# Reading the interface between a minibinder and VapC

The target, the bacterial ribonuclease VapC: MILLDTHAWIWWAASSPNLSRKAARAIETAKTIYISAISCWEVAMLVAKNRLVLDRDVEIWLDQALKLPGVEMVPLTHKIAVRSTRLGTGFHGDPVDCILVATALEYACPIISKDERISHYPHMRVVW

The starting binder, a 91-residue minibinder: MRFDRRRIIIDVARFSDGFLYFFDDGSSLVARRRPDGSYDLRYAPANADFDGDVVPTRSRFIEPESEVRRARREGRRVNERLGLENVEFAD

A model of the two together, with the target as the first chain:
């Protein structure tokens, strides 16, 4: 099982070369690929802010990406929400990063991420 | 708009207010329709990243062939009206 951060998810769904070879292989060999509900919000926000341009309407893109084989959307639970505020002084990520890290910890799985703030967090298994 | 080097459009995606043109070198052009019928153009290099610019994406989801042909046909028509120099469509 693995969790994708938002950027890794976008690049994987686009078969982008920005996705590292190691990350691509980890995704290919995983039986279950978790996508946080917060990543759905972040994709929508990036499109709304014209930072991301998708080749289709964002709601359609999300529906299709979540239906890819092995993909499972996971909720932002109250336990994850609380845990995201308790990651300690060693983590300096933004709120979405905090939620993604807390999600990976609750599911006891590695995260696929290029983000150095996440990779520098000592309690997180990171693949990139 | 004029490109310093020849660009070949190898793929077109249509969205509600415009077109994405994907070039042979991995770069792309976002063409967004304005209310007056003109287009706002934004170029994205092949290595565009979330650190400062617009990131266009071409999803790997399968599309019906008729929708692919429609997007290409409509995108070609709009591209001809845009008058871009050094830009051609792949066959």
């Amino acid at each position: 099982m693995i969790l994708l951060d938002t950027h890794a998810w976008i690049w994987w769904a686009a078969s982008s070369p920005n996705l590292s070879r190691k990350a691509a292989r980890a995704i290919e060999t995983a039986k279950t690929i978790y996508i946080s509900a917060i990543s759905c919000w972040e994709v929508a926000m990036l499109v709304a802010k014209n930072r991301l341009v998708l080749d289709r309407d964002v709601e359609i893109w999300l529906d299709q990406a979540l239906k890819l084989p092995g993909v499972e959307m996971v909720p932002l639970t109250h336990k994850i929400a609380v845990r995201s505020t308790r990651l300690g002084t060693g983590f300096h990520g933004d709120p979405v990063d905090c939620i993604l890290v807390a999600t990976a910890l609750e599911y006891a799985c590695p995260i696929i991420s290029k983000d150095e703030r996440i990779s520098h967090y000592p309690h997180m298994r990171v693949v990139w | 708009m004029r490109f310093d080097r020849r660009r070949i459009i190898i793929d077109v995606a249509r969205f509600s207010d415009g077109f994405l043109y994907f070039f042979d070198d991995g770069s792309s052009l976002v063409a967004r329709r304005r209310p007056d019928g003109s287009y706002d153009l934004r170029y994205a290099p092949a290595n565009a990243d979330f650190d400062g610019d617009v990131v266009p994406t071409r999803s790997r989801f399968i599309e019906p062939e008729s929708e692919v042909r429609r997007a290409r046909r409509e995108g070609r028509r709009v591209n001809e009206r845009l008058g871009l120099e050094n830009v051609e469509f792949a066959d």

All structures and binding outcomes described here came from computation, and none was measured.

The site centered on a short target strand, L52 to L54, flanked by N50, R51, D55 and R56. The binder's fifth strand paired with it through backbone hydrogen bonds. Binder F50 lay against the helix carrying target H7, I10 and W11, while the binder loop from R58 to E63 reached target W12, A13 and the surface around W61. Each variant was compared with the parent sequence, meaning the best design up to that point.

## The loop around target D55 and R56

Binder E63 lay against target R56 and formed a salt bridge with it, and E63R reversed its charge. On this prediction, the mutation would make binding stronger. R63 still touched target R56, despite the like charges. Binder R58 lost its salt bridge to target D55 but also its proximity to R56, while binder S59 and F61 gained hydrogen bonds to target W61 and R56, respectively. This rearrangement may have outweighed the lost salt bridges. E63R was carried forward.

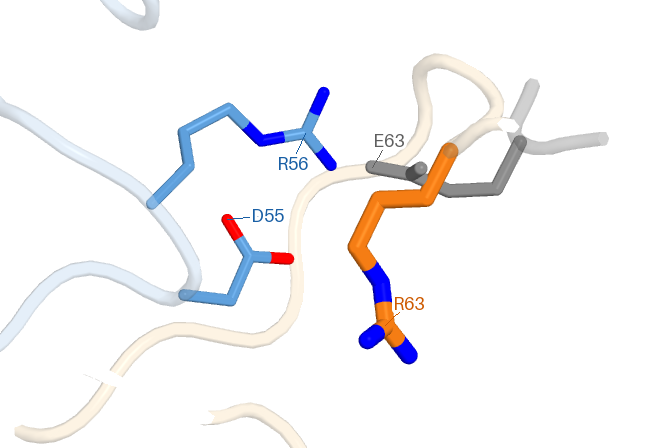
E63R beside target D55 and R56, with the old side chain in gray, the new one in orange and target residues in blue. Here and below, any dashes link polar atoms that lie close in one sampled model; the description keeps to bonds found in a majority of the models.

S59M replaced a serine that hydrogen-bonded to target D55 and W61. For this mutation, the predicted binding verdict was strongly unfavorable. The variant could not be placed reliably on the target. Methionine lacks a hydroxyl and needs much more room, and either could have disturbed the loop.

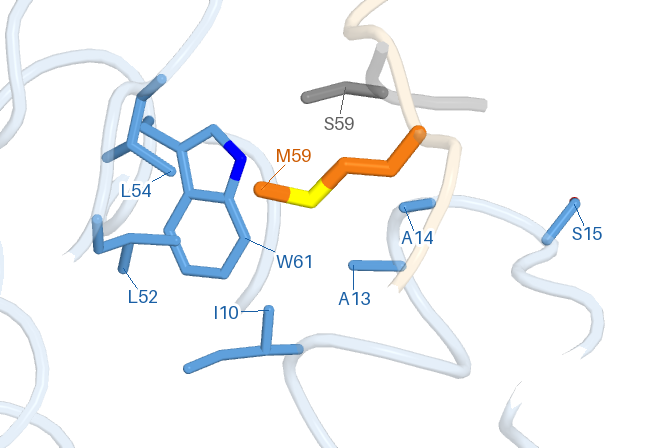
S59M laid onto the parent's pose, near target I10, A13, A14, L54 and W61.

F61Q put an amide in place of a ring that rested on target R56, W61, Q64, A65 and L68. The binder with this mutation was a far weaker predicted hit than the parent sequence. No trustworthy bound arrangement emerged, plausibly because a polar group covers this largely nonpolar patch poorly.

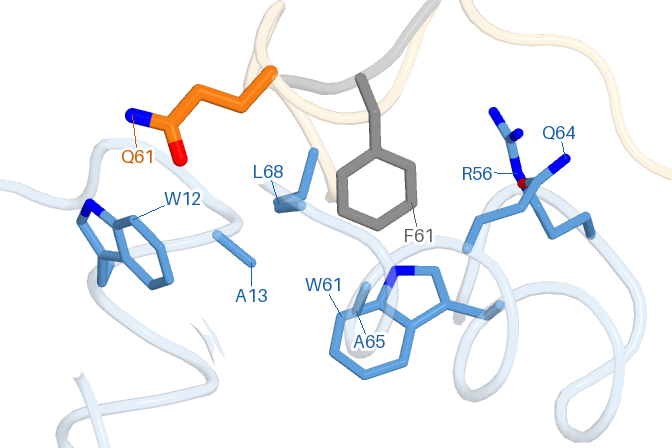
F61Q with target R56, W61, Q64, A65 and L68.

## The paired strands

Binder P56, in the fifth strand, only grazed target V53. Modeling suggested that, upon P56F, the binder lost affinity for the target. The ring did settle against V53, and neighboring binder residues added contacts, but binder V30 left target V53 and binder R32 lost its hydrogen bond to target N50. The added bulk may have displaced another part of the binder's sheet.

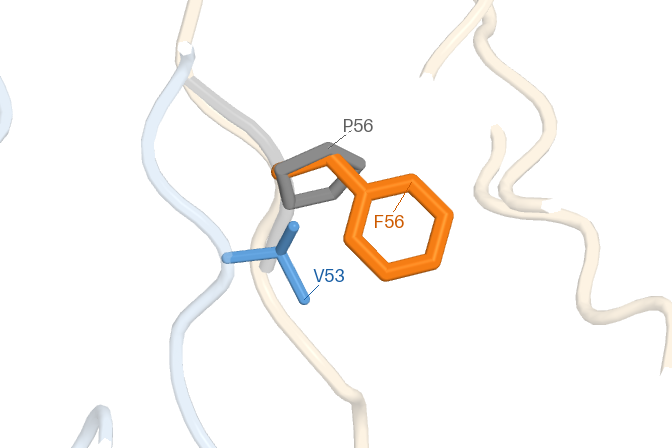
P56F next to target V53.

Binder T57 paired its backbone with target V53 and leaned on L54. When it came to T57V, predicted binding got better. Valine kept both contacts, reached target A14 and added backbone pairing with D55. It has nearly the shape of threonine, with a methyl in place of the hydroxyl, which probably suited the nonpolar neighbors. T57V joined E63R in the parent sequence.

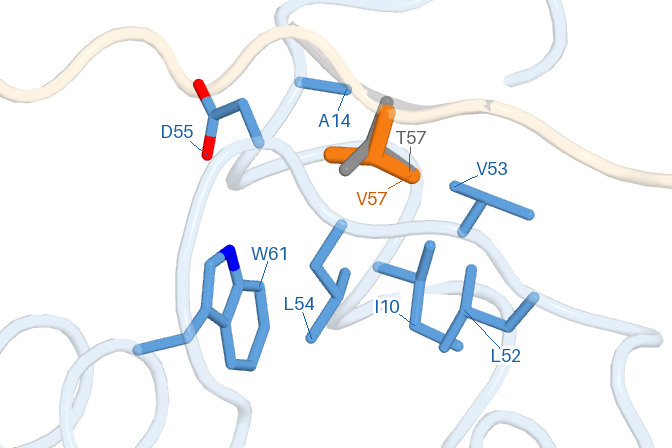
T57V among target A14, V53, L54 and D55.

## Side chains of the loop beyond the strand

F61L kept a hydrophobic side chain where phenylalanine had touched target R56, W61, Q64, A65 and L68. Against the parent sequence, its computed binding was far weaker. Leucine retained the backbone hydrogen bond to R56 and still touched Q64, A65 and L68, but no longer packed against R56 or W61. Apparently the patch needed the breadth of the ring as well as its hydrophobicity.

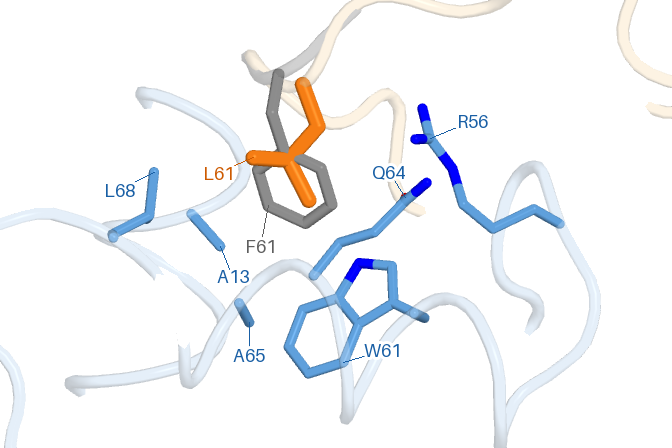
F61L facing target R56, W61, Q64, A65 and L68.

R63L removed the positive charge from a side chain lying against target R56. On this prediction, the mutation would make binding weaker. Leucine still touched R56, but the backbone of binder I62 lost its hydrogen bond to that residue. Relieving an apparent repulsion seemed to be worth less than whatever arginine contributed to the loop.

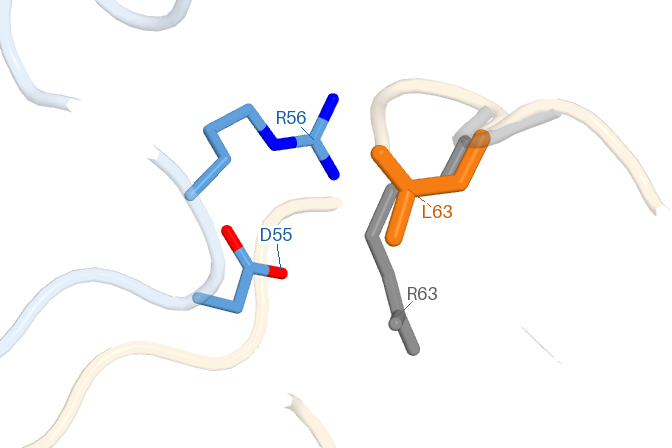
R63L near target D55 and R56.

R63E exchanged the same arginine, beside target R56, for the original glutamate, now with V57 present. The modeled binding verdict was strongly unfavorable. The salt bridge to R56 returned, yet binder F61 lost its backbone hydrogen bond to that residue, and binder F22 lost contact with target D55. An acid may have been poorly tolerated so near D55.

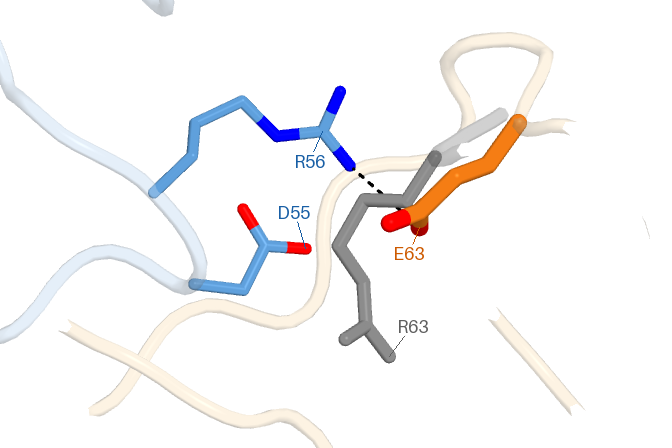
R63E with target D55 and R56.

R63Y set an aromatic ring where the arginine had met target R56. This binder was a much weaker predicted hit than the parent sequence. Tyrosine hydrogen-bonded to both target D55 and R56, while binder R32 lost its hold on target N50 and binder F22 left D55. The new bonds may have come at the expense of the fit elsewhere.

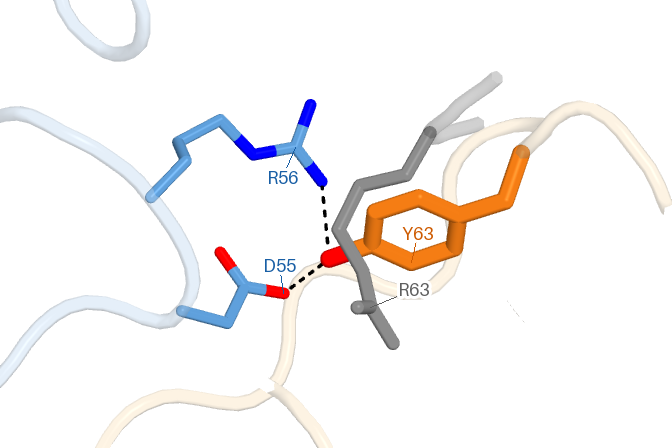
R63Y alongside target D55 and R56.

Binder R60 rested on target W12 and A13, hydrogen-bonding to the backbone of each. Modeling suggested that, upon R60L, the binder lost a great deal of affinity. Leucine kept the backbone pairing with A13 and touched S15, but both interactions with W12 disappeared, as did those between binder R32 and target N50. Arginine's reach and hydrogen-bond donors probably helped secure the end of this target helix.

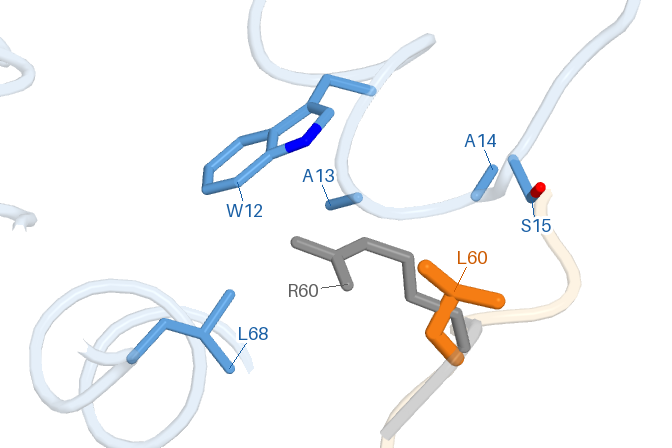
R60L beside target W12, A13, A14 and S15.

## Around target N18, W11 and V53

Binder N47, in a loop, made only glancing contact with target N18. As for N47D, predicted binding stayed about where it was. Aspartate was just as loosely engaged with N18, so the added charge probably had little to act on. The mutation was not kept.

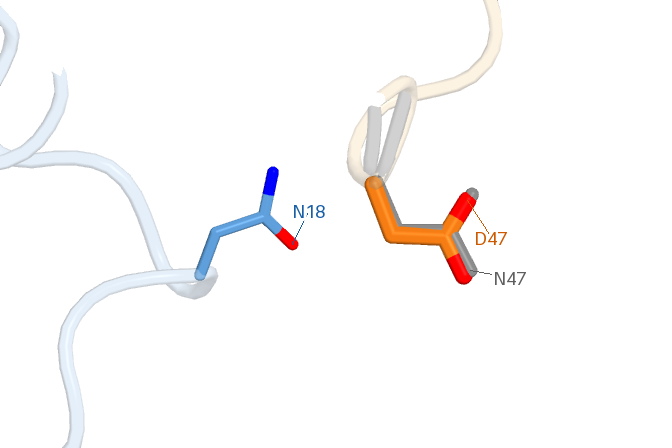
N47D near target N18.

F50I shrank a side chain nestled among target H7, I10, W11, L46 and L52. Compared with the parent sequence, computed binding was weaker. Isoleucine preserved the backbone hydrogen bond to target R51 and the contacts with H7, W11 and L46, but missed I10 and L52. It likely filled this hydrophobic site less completely.

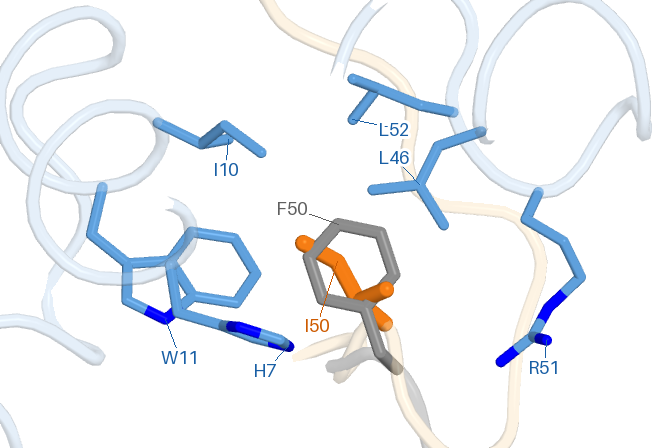
F50I among target H7, I10, W11, L46, R51 and L52.

F15V trimmed a ring in the binder's first strand that touched target V53. On this prediction, the mutation would make binding little different. Valine still reached V53, which suggested that a smaller nonpolar group sufficed here. The parent sequence retained F15.

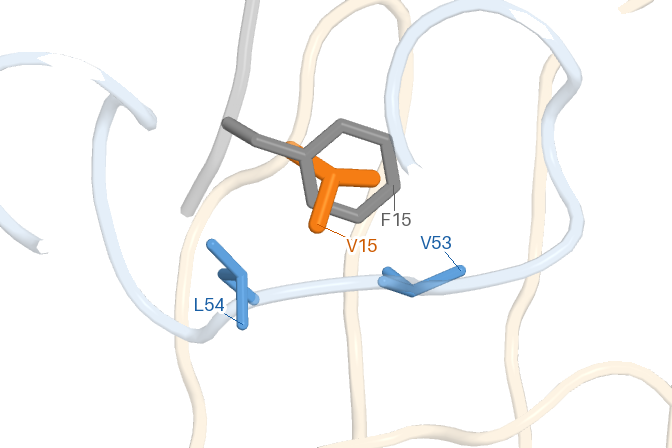
F15V with target V53 and L54.

## The loop at target R56 and the binder helix

R63H placed a shorter, mostly neutral side chain where arginine had lain along target R56. The predicted binding verdict was unfavorable. Histidine hydrogen-bonded to R56, but the backbones of binder F61 and I62 both stopped doing so. Every alternative tried at position 63 lacked arginine's long, positively charged side chain, which may have suited nearby target D55, although the contacts did not explain the differing sizes of the losses.

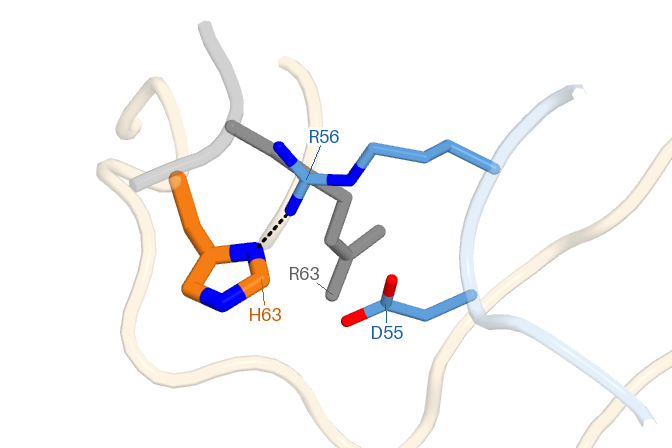
R63H next to target D55 and R56.

R70L changed a residue in the binder's helix that had no persistent contact with the target. The binder with this mutation was a comparable predicted hit to the parent sequence. Leucine did not engage the target either, and a new backbone hydrogen bond from binder G52 to target R51 brought no evident benefit. R70 was retained.

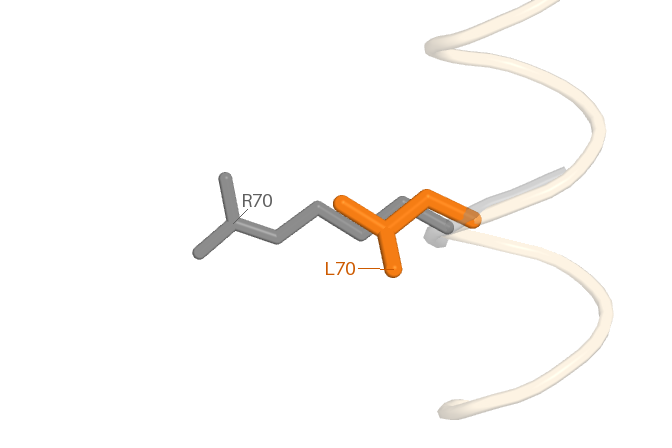
R70L, with no target residue close enough to draw.

Binder F61 covered target R56, W61, Q64, A65 and L68. Modeling suggested that, upon F61D, the binder lost much of its affinity. Aspartate made no lasting contact with the target, and neighboring binder R60 came away from target A13. A short, charged group is costly to bury, and like glutamine and leucine it presumably could not replace the ring's broad surface.

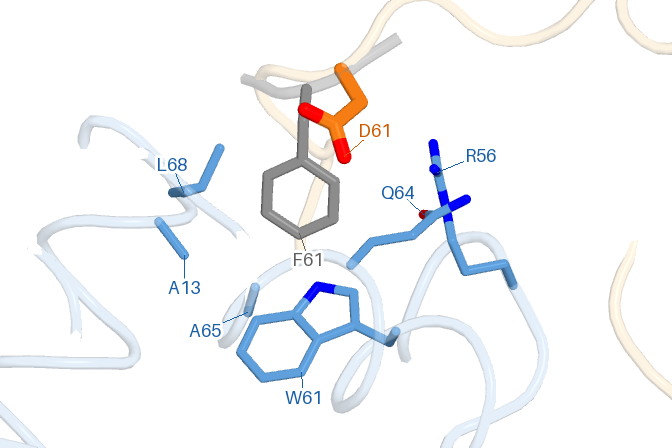
F61D facing target A13, R56, W61, Q64, A65 and L68.

Binder I62 met the target through a backbone hydrogen bond to R56. When it came to I62P, predicted binding got better. Proline made the same bond, so the contacts did not explain the gain. Because proline restricts backbone rotation, it may have held the loop closer to its bound shape. I62P was carried forward.

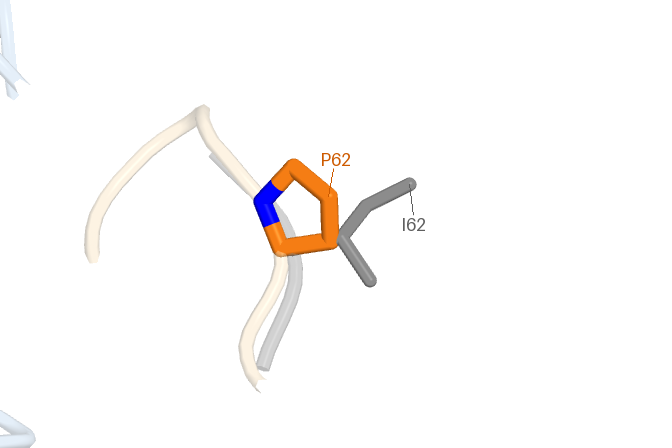
I62P, with no target residue near enough to be shown.

## What the target wants from a binder

The best design combined E63R, T57V and I62P. It was predicted to bind far better than the start, and its interface was modeled with confidence.

Its sequence: MRFDRRRIIIDVARFSDGFLYFFDDGSSLVARRRPDGSYDLRYAPANADFDGDVVPVRSRFPRPESEVRRARREGRRVNERLGLENVEFAD

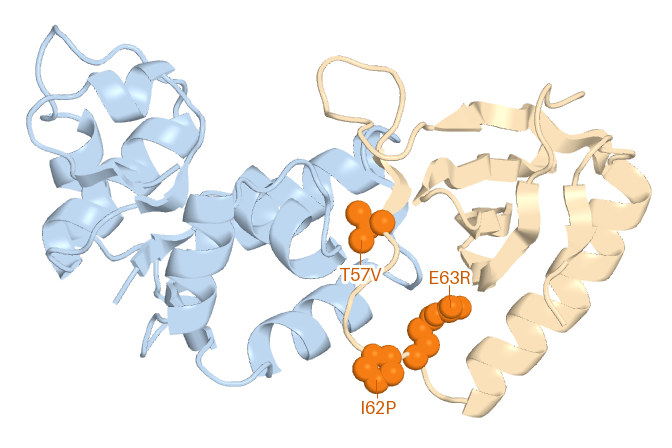
The whole final complex, with the target in pale blue, the binder in pale orange and the side chains that differ from the start as orange spheres.

The predictions favored a binder that paired with the target strand through V55 and V57, with nonpolar valine preferred over threonine at 57. On either side they favored a phenylalanine: binder F50 against target I10, W11 and L52, and binder F61 across target R56, W61 and L68. In the binder loop they favored a small hydrogen-bonding serine at 59, an arginine at 60 reaching the backbone of target W12, proline at 62, and arginine at 63 beside target D55 and R56. Binder positions 15, 47 and 70 each tolerated the one mutation tried.

The predictions argued against added bulk at binder positions 56 and 59, smaller nonaromatic residues at 50 and 61, and replacing the arginine at 60 or 63. That included glutamate at 63, whose salt bridge to target R56 looked attractive in isolation but came with weaker predicted binding in both comparisons.